# Mutating a minibinder against Immunity protein 53

The starting design is a 90-residue helical minibinder, set against Immunity protein 53 from Actinomycetes, or possibly one domain of it.

Target sequence: MSAFRFVQDWYAAQCDGEWEHEFGMTIKTLDNPGWIFEIDIAHTSADGRRLTKALTEPGPARWIWSWCDGRKFGAACDPASLEDAFARFRAFIEKTL

Starting design: QRSKKLLKKIEESPEDFEEAFELMEEAEELAEELAEEVSEELIEELEEVLAPFLEKIMEYDDPEVLSYFANYYVYFRSALRKYEELLANQ

Predicted complex (target, then binder):
């Protein structure tokens, strides 16, 4: 399963008629350039789980920042690494970081 | 070249981003030197400053700041990696 499909399926699983009215996700571009991906984990099974801010390099000249403050997971990445940023979220959820 | 969003934030809140602007100028100067010539002396300088550079970046929570400097960090890491590979192939 692709990392994008994981994020899509995970979000769909949180939608219960209440959660999606207050919480959600955003994907935006950065003019640095890059992507910023943020997704709420509050009031989910991952609520309160933290990730110390880290920079990872999935390949030459590629970078991903990832973090989580216990309520919201975030990642920022170079233009070519959005799928890898989604994979960071998957690993965070699956506890394989 | 420079992020328009980051520059706008500096203009709107100079006190909050003054160190980021100074760090931006330092990163840009070092990148320019690397683009012109890679010497043993420049690589030695890079080896000394890279960890402090990352530590400075880690002090920020703003995604625009983090993203701007990540591009320079991986460029600098790439230069070190290439130099190490050249040495290993001698």
């Amino acid at each position: 399963m692709s990392a994008f499909r994981f994020v899509q399926d995970w979000y769909a699983a949180q939608c219960d008629g209440e959660w999606e009215h207050e919480f959600g996700m955003t994907i935006k571009t950065l003019d640095n350039p890059g992507w910023i991906f943020e997704i709420d984990i509050a009031h989910t099974s991952a609520d309160g789980r933290r990730l110390t801010k880290a920079l990872t390099e999935p390949g030459p000249a590629r970078w991903i920042w990832s973090w989580c403050d216990g309520r919201k997971f975030g990642a920022a990445c170079d233009p070519a690494s959005l799928e890898d940023a989604f994979a960071r979220f998957r690993a965070f959820i699956e506890k394989t970081l | 070249q420079r992020s328009k969003k980051l520059l706008k934030k500096i203009e709107e809140s100079p006190e909050d981003f003054e160190e980021a602007f100074e760090l931006m100028e330092e990163a840009e100067e070092l990148a320019e030197e690397l683009a012109e010539e890679v010497s043993e002396e420049l690589i030695e300088e890079l080896e000394e400053v890279l960890a402090p550079f990352l530590e400075k970046i880690m002090e920020y929570d703003d995604p625009e700041v983090l993203s701007y400097f990540a591009n320079y960090y991986v460029y600098f890491r790439s230069a070190l990696r290439k130099y190490e590979e050249l040495l290993a192939n001698q």

The binder's fourth helix lies across the target's Trp63, Trp65 and Trp67, running from target Asp31 and Asn32 at one end to target Glu57 at the other. The end of the third helix meets target Lys53 and Trp65, while the binder's N-terminus reaches Asp31 and Asn32.

All structures and binding changes here are computed predictions, not laboratory observations. Each step makes one or more mutations in the incumbent, the best design so far.

## Step 1: p.Ala70Ser

Q: Hypothetically, would p.Ala70Ser make the binder worse or better at binding?

A: Far better, the prediction says. Binder Ala70, in the fourth helix, rests against target Trp63 and Trp65. Serine keeps the Trp63 contact and hydrogen-bonds to Trp65. A small hydroxyl probably suits this spot because it supplies a polar partner without crowding the rings. This design becomes the incumbent.

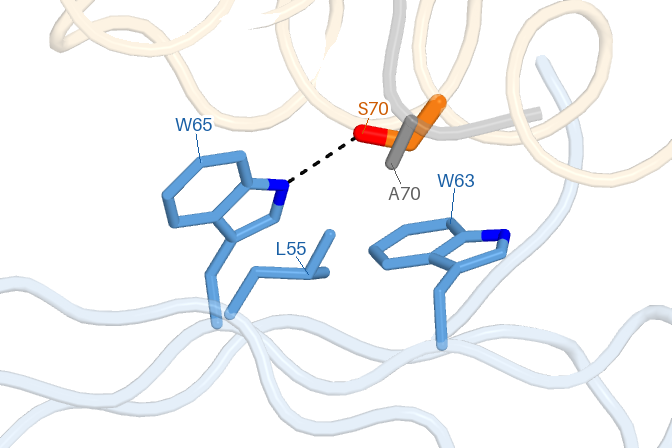
p.Ala70Ser beside target Leu55, Trp63 and Trp65, with the old side chain gray, the new one orange and target residues blue. These views use one predicted model apiece and draw its polar contacts as dashes; the text goes by what most predictions agree on, which may be fewer bonds.

## Step 2: p.Val74Ser

Q: True or false: with p.Val74Ser, the binder is predicted to bind less well than the incumbent.

A: False; predicted binding is about the same. One helical turn beyond Ser70, serine touches target Ala61 and Trp63 just as valine does, so valine's greasy branch seems dispensable. The incumbent stays.

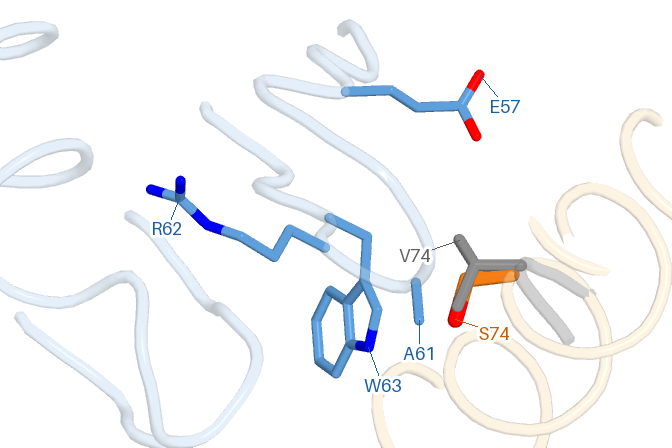
p.Val74Ser with target Glu57, Ala61, Arg62 and Trp63.

## Step 3: p.Asn71Val and p.Val74Tyr

Q: Good or bad for predicted binding: p.Asn71Val with p.Val74Tyr?

A: Very bad. Binder Asn71 hydrogen-bonds to target Trp63 and the backbone of Asn32 and Pro33, whereas valine only grazes them. Tyr74 reaches target Leu55 and hydrogen-bonds to Glu57, but leaves Ala61. The large ring may sit awkwardly here, though the two effects cannot be separated. Neither mutation is kept.

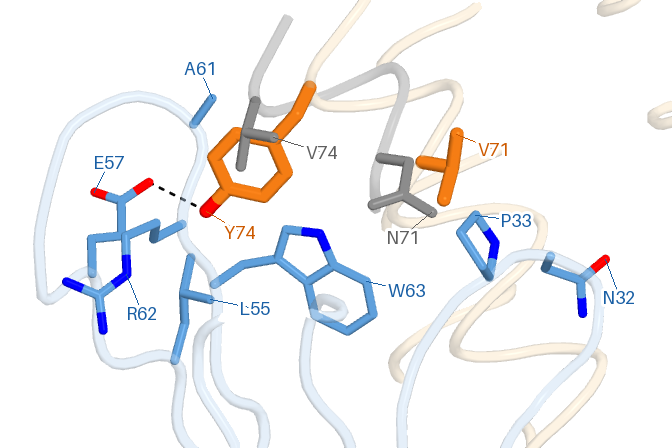
p.Asn71Val and p.Val74Tyr amid target Asn32, Pro33, Leu55, Glu57, Ala61 and Trp63.

## Step 4: p.Ser3Arg, p.Tyr68Gln, p.Arg77Asn and p.Ser78Glu

Q: Would p.Ser3Arg, p.Tyr68Gln, p.Arg77Asn and p.Ser78Glu hypothetically weaken or strengthen binding?

A: They weaken predicted binding greatly. Arg3 loses serine's hydrogen bonds to target Asp31 and Asn32. Asn77 reduces a salt bridge with target Glu57 to a hydrogen bond, and Glu78 touches target Ala61 without serine's bond to its backbone. Gln68 gains a hydrogen bond to target Asn32. Weaker polar anchoring at both ends is a plausible cause, and the incumbent stays.

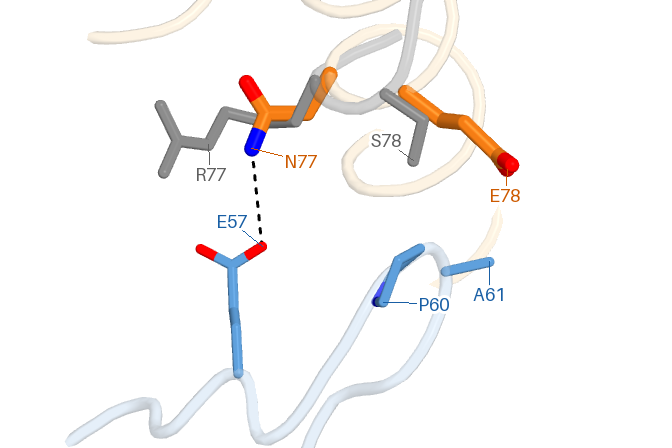
p.Arg77Asn and p.Ser78Glu near target Glu57, Pro60 and Ala61.

## Step 5: p.Lys4Pro and p.Met58Gly

Q: True or false: p.Lys4Pro with p.Met58Gly lowers predicted binding.

A: False; predicted binding improves. Position 4 only brushes target Asp31, before and after. In the third helix, Gly58 gives up methionine's contact with target Trp65 but retains the backbone hydrogen bond to Lys53. Binder Arg81 gains a salt bridge to target Glu57, while Asp61 loses one to target Lys53. These contacts do not clearly explain the gain. Both mutations enter the incumbent.

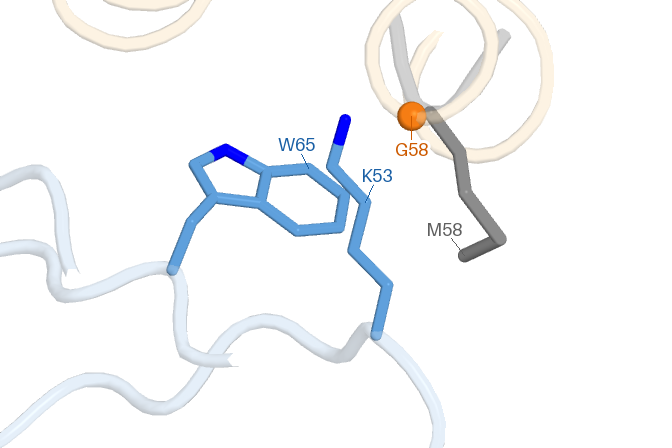
p.Met58Gly beside target Lys53 and Trp65.

## Step 6: p.Val74Ser

Q: Is p.Val74Ser good or bad for predicted binding in this new incumbent?

A: Neither. Serine again preserves the contacts with target Ala61 and Trp63. Binder Arg81's salt bridge to target Glu57 disappears at no evident cost. The incumbent keeps valine.

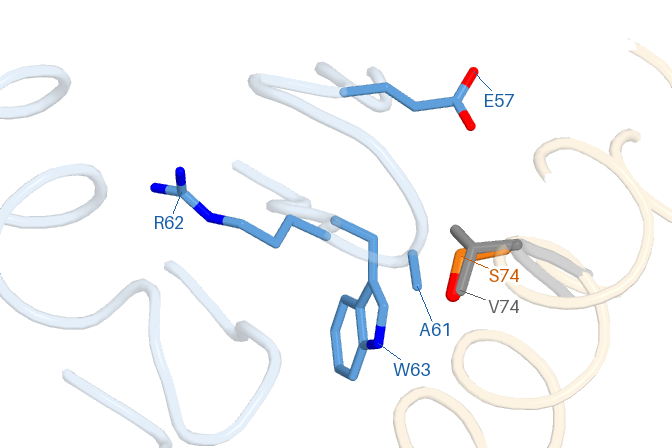
p.Val74Ser near target Glu57, Ala61, Arg62 and Trp63.

## Step 7: p.Arg2Met, p.Asn71Thr, p.Val74Ser and p.Tyr75Gln

Q: Hypothetically, would p.Arg2Met, p.Asn71Thr, p.Val74Ser and p.Tyr75Gln make a worse binder or a better one?

A: A better one, as modelled. Ser74 now hydrogen-bonds to the backbone of target Ala61. Thr71 gives up asparagine's hydrogen bonds, so their loss alone is unlikely to explain step 3. Met2 skims target Asn32, which arginine does not steadily reach, and position 75 stays off the target. No single mutation can take the credit, and all four are carried forward.

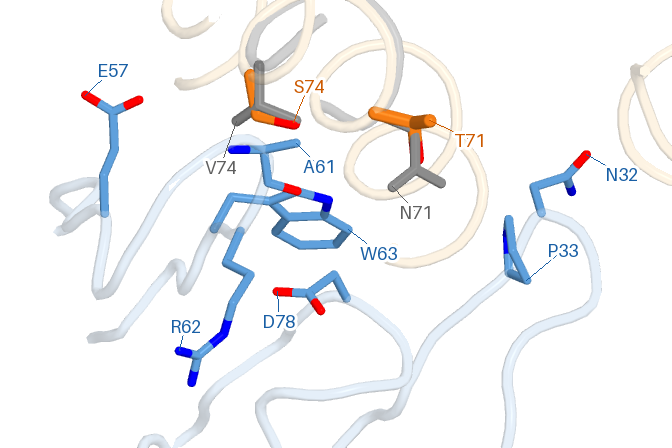
p.Asn71Thr and p.Val74Ser with target Asn32, Pro33, Glu57, Ala61 and Trp63.

## Step 8: p.Ser78Gln

Q: True or false: after p.Ser78Gln, modelled binding falls below the incumbent's.

A: False; it holds about level. Far along the fourth helix, the longer side chain trades contact with target Ala61 for neighboring Pro60, apparently an even exchange. Ser78 stays.

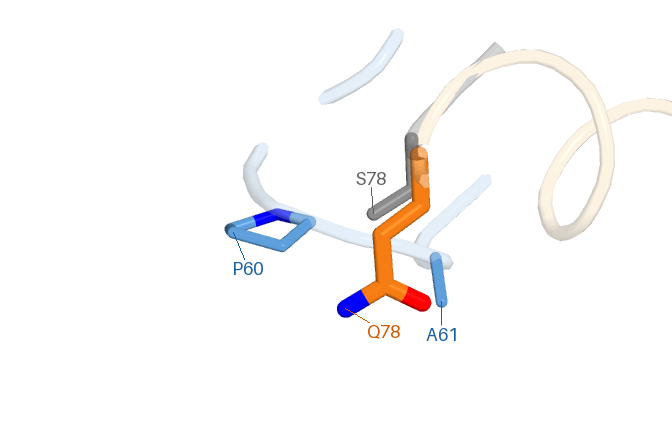
p.Ser78Gln next to target Pro60 and Ala61.

## Step 9: p.Arg81Ser

Q: Good or bad for computed binding: p.Arg81Ser?

A: Neither good nor bad. Binder Arg81 forms a salt bridge with target Glu57, and serine makes no lasting contact. The bridge may add little because binder Arg77 already pairs with that glutamate. The incumbent is unchanged.

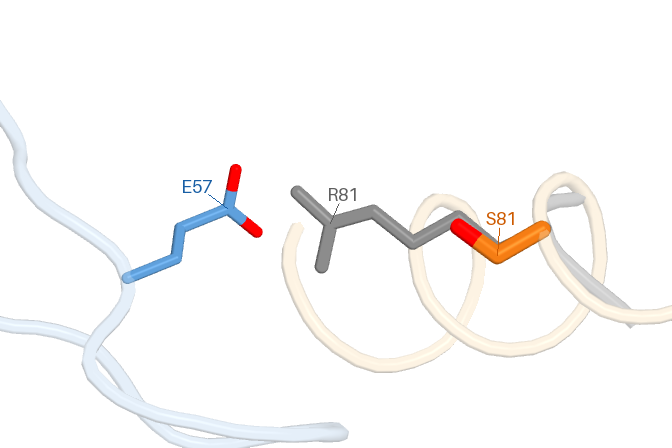
p.Arg81Ser opposite target Glu57.

## Step 10: p.Leu6Met

Q: Would p.Leu6Met, hypothetically, hurt or help binding?

A: Neither, by the prediction. Leu6, in the first helix, leans on target Asn32, while methionine hardly reaches it. Binder Thr71 gains a hydrogen bond to that residue as Ser3 loses one, which may even things out. Leu6 stays.

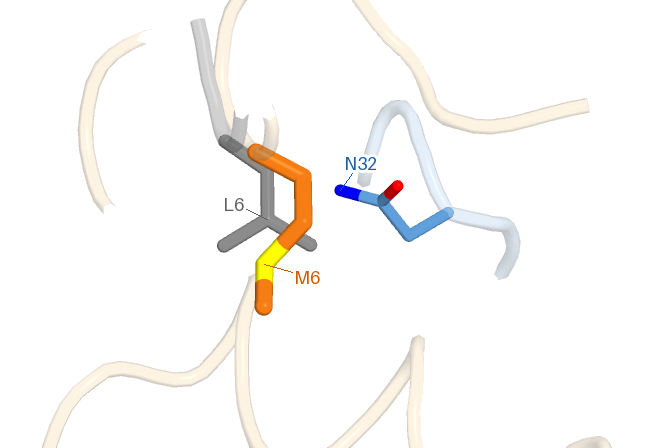
p.Leu6Met beside target Asn32.

## Step 11: p.Leu6Phe and p.Ser67Ala

Q: True or false: with p.Leu6Phe and p.Ser67Ala, the binder is expected to bind less well.

A: False; it is expected to bind about as well. Phe6 loosens the contact with target Asn32. In the fourth helix, Ala67 loses serine's hydrogen bonds to the backbone of target Asn32 and Pro33 but still nestles against Asn32 and Trp63. Small size may matter more here than the hydroxyl. Neither mutation is adopted.

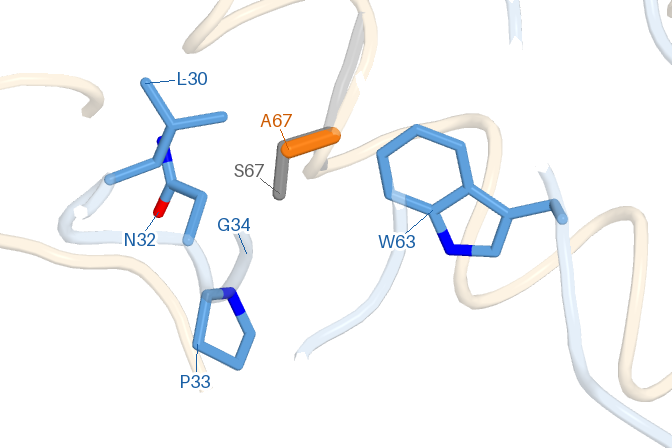
p.Ser67Ala among target Leu30, Asn32, Pro33, Gly34 and Trp63.

## Step 12: p.Leu66Ile

Q: Is p.Leu66Ile good or bad for modelled binding?

A: Neither. Binder Leu66 touches target Lys53, Trp65 and Trp67, while isoleucine, branching closer to the backbone, retains only Trp65. Hydrophobic contact with that ring may be enough. The incumbent stands.

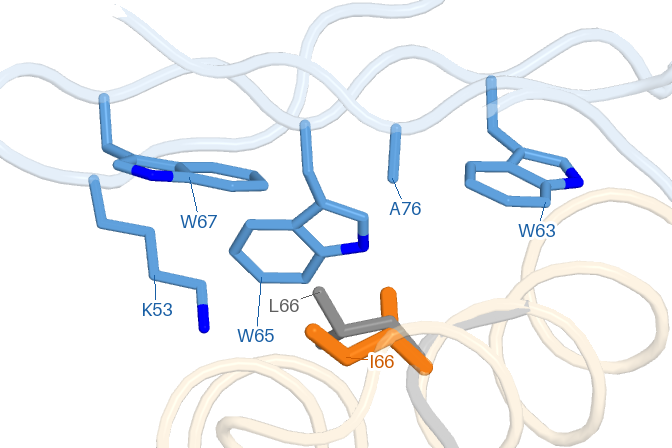
p.Leu66Ile with target Lys53, Trp63, Trp65, Trp67 and Ala76.

## Step 13: p.Leu6Gln, p.Gly58Arg, p.Ser67Ala and p.Arg81Val

Q: Hypothetically, would p.Leu6Gln, p.Gly58Arg, p.Ser67Ala and p.Arg81Val leave binding worse or better?

A: Worse, in the prediction. Gln6 drifts from target Asn32, Ala67 loses serine's hydrogen bonds, and Val81 drops the salt bridge to target Glu57. Similar losses are tolerated in earlier steps, which casts suspicion on Arg58. It adds contact with target Trp65 and a hydrogen bond to the Lys53 backbone, but brings positive charge near that lysine. The cause remains unproven, and the incumbent stays.

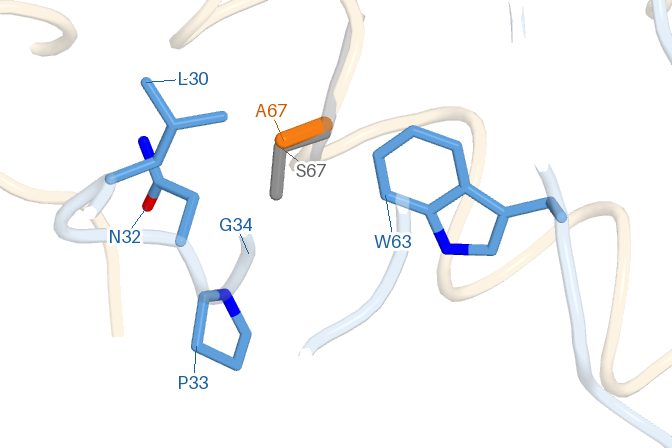
p.Ser67Ala near target Leu30, Asn32, Pro33 and Trp63.

## Step 14: p.Leu6Phe, p.Ser70Gly, p.Ser74Val and p.Gln75Tyr

Q: True or false: p.Leu6Phe, p.Ser70Gly, p.Ser74Val and p.Gln75Tyr together reduce predicted binding.

A: True, and by a lot. Gly70 loses the hydrogen bond to target Trp65 and scarcely meets either Trp63 or Trp65. Val74 gains contact with target Glu57 but loses the bond to Ala61. Phe6 still touches target Asn32, and Tyr75 remains off the interface. Given step 1, losing Ser70 is the likeliest cause. All four are discarded.

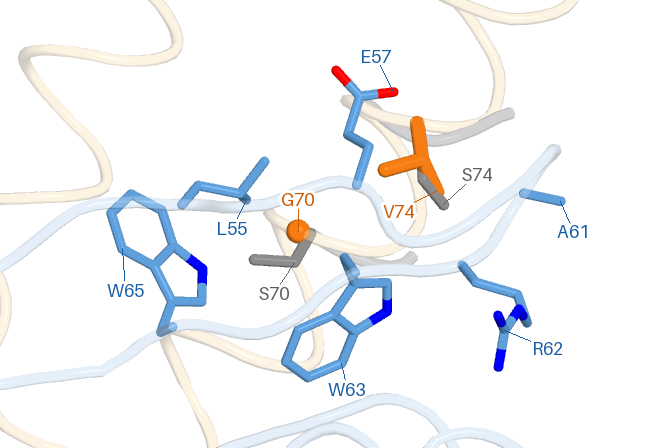
p.Ser70Gly and p.Ser74Val with target Leu55, Glu57, Ala61, Trp63 and Trp65.

## Step 15: p.Ser70Gly and p.Arg77Leu

Q: Good or bad for expected binding: p.Ser70Gly plus p.Arg77Leu?

A: Very bad. Glycine again forfeits serine's hold on target Trp63 and Trp65, and its flexibility may also unsettle the helix. Leu77 touches target Glu57 but cannot form arginine's salt bridge. Either loss could contribute, so the blame is uncertain. The incumbent stays.

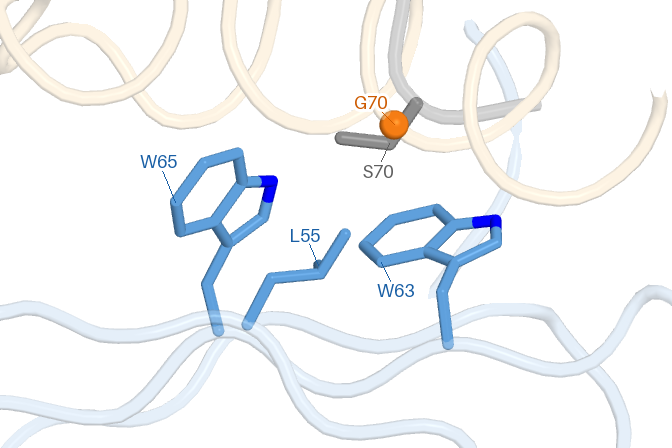
p.Ser70Gly facing target Leu55, Trp63 and Trp65.

## Step 16: p.Glu64Tyr

Q: Would p.Glu64Tyr hypothetically make binding worse or better?

A: Worse, as computed. Near the start of the fourth helix, Glu64 hydrogen-bonds to target Asn32 and the backbone of Asp31 and Asn32, despite sitting close to Asp31's negative charge. Tyrosine removes that repulsion and still touches target Leu30 and Asp31, but loses the side-chain hydrogen bonds. Those bonds seem to outweigh the charge penalty. Glu64 stays.

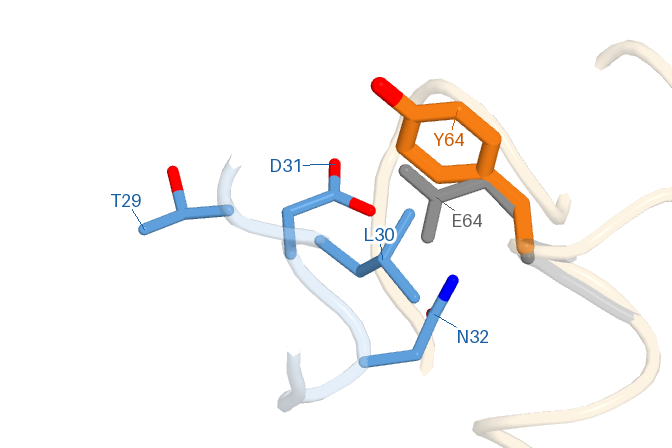
p.Glu64Tyr against target Thr29, Leu30, Asp31 and Asn32.

## Step 17: p.Ser3Gly and p.Ser78Ala

Q: True or false: with p.Ser3Gly and p.Ser78Ala, predicted binding no longer matches the incumbent's.

A: False; it is much the same. Gly3 loses serine's contact with target Asp31 and its side-chain bond to Asn32, but keeps the backbone hydrogen bond. Ala78 touches target Pro60 as well as Ala61. Neither hydroxyl appears essential. The incumbent is retained.

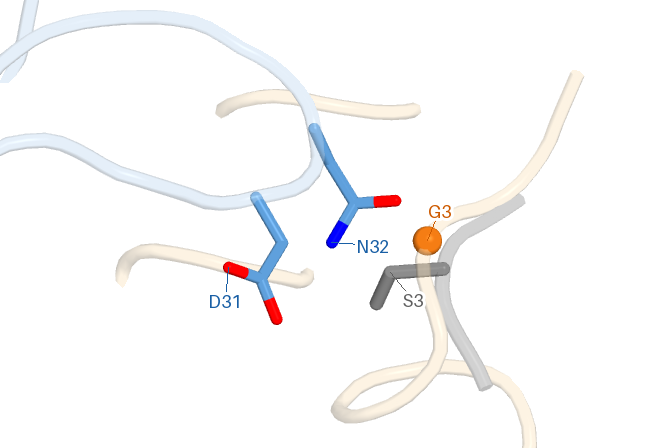
p.Ser3Gly beside target Asp31 and Asn32.

## Step 18: p.Ile57Trp and p.Ser74Val

Q: Are p.Ile57Trp and p.Ser74Val together good or bad for predicted binding?

A: Bad. In the third helix, Trp57 contacts target Trp65 as isoleucine does, gaining no new partner for its bulk. Val74 again trades the hydrogen bond to target Ala61 for contact with Glu57. Valine and serine are interchangeable in steps 2 and 6, which hints at Trp57, but that hydrogen bond could matter now. Neither mutation is kept.

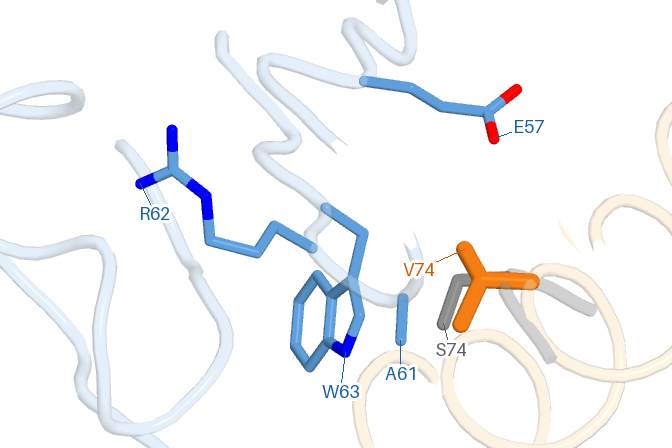
p.Ser74Val among target Glu57, Ala61, Arg62 and Trp63.

## The best design and what the target wants

The overall best comes from step 7 and carries p.Arg2Met, p.Lys4Pro, p.Met58Gly, p.Ala70Ser, p.Asn71Thr, p.Val74Ser and p.Tyr75Gln. It is predicted to bind far better than the starting design, with a confidently modelled interface.

Final design: QMSPKLLKKIEESPEDFEEAFELMEEAEELAEELAEEVSEELIEELEEVLAPFLEKIGEYDDPEVLSYFSTYYSQFRSALRKYEELLANQ

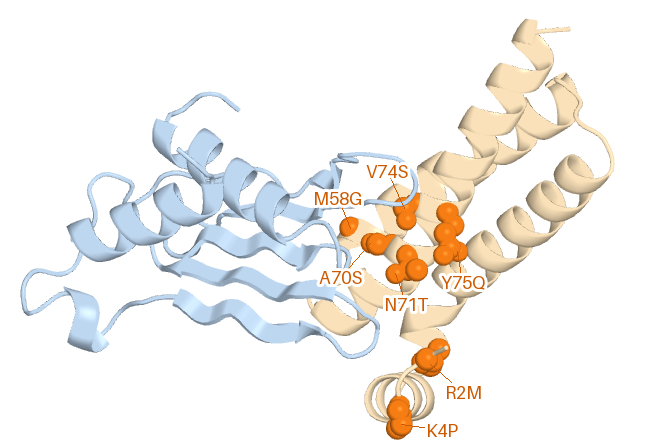
The whole final complex, with the target pale blue, the binder pale orange and side chains that differ from the start as orange spheres.

The predictions favor a helix that presents small side chains to the target's tryptophans. The clearest preference is serine at binder position 70, touching target Trp63 and hydrogen-bonding to Trp65. Serine or alanine fits at 67, and serine suits 74, beside target Ala61. Medium-sized hydrophobic residues at binder positions 54, 57 and 66 cover target Trp65, while glycine at 58 suffices for the backbone bond to target Lys53.

At the ends of that helix, the predictions favor polar anchors: Glu64 for the target's Asp31–Asn32 loop and, less certainly, Arg77 for target Glu57. Binder positions 6, 78 and 81 are more forgiving.

They argue against tyrosine at 64 and against giving up Ser70, since both designs with glycine there fare far worse. Bulky residues at 57, 58 and 74 also look best avoided, although that evidence comes only from combined mutations.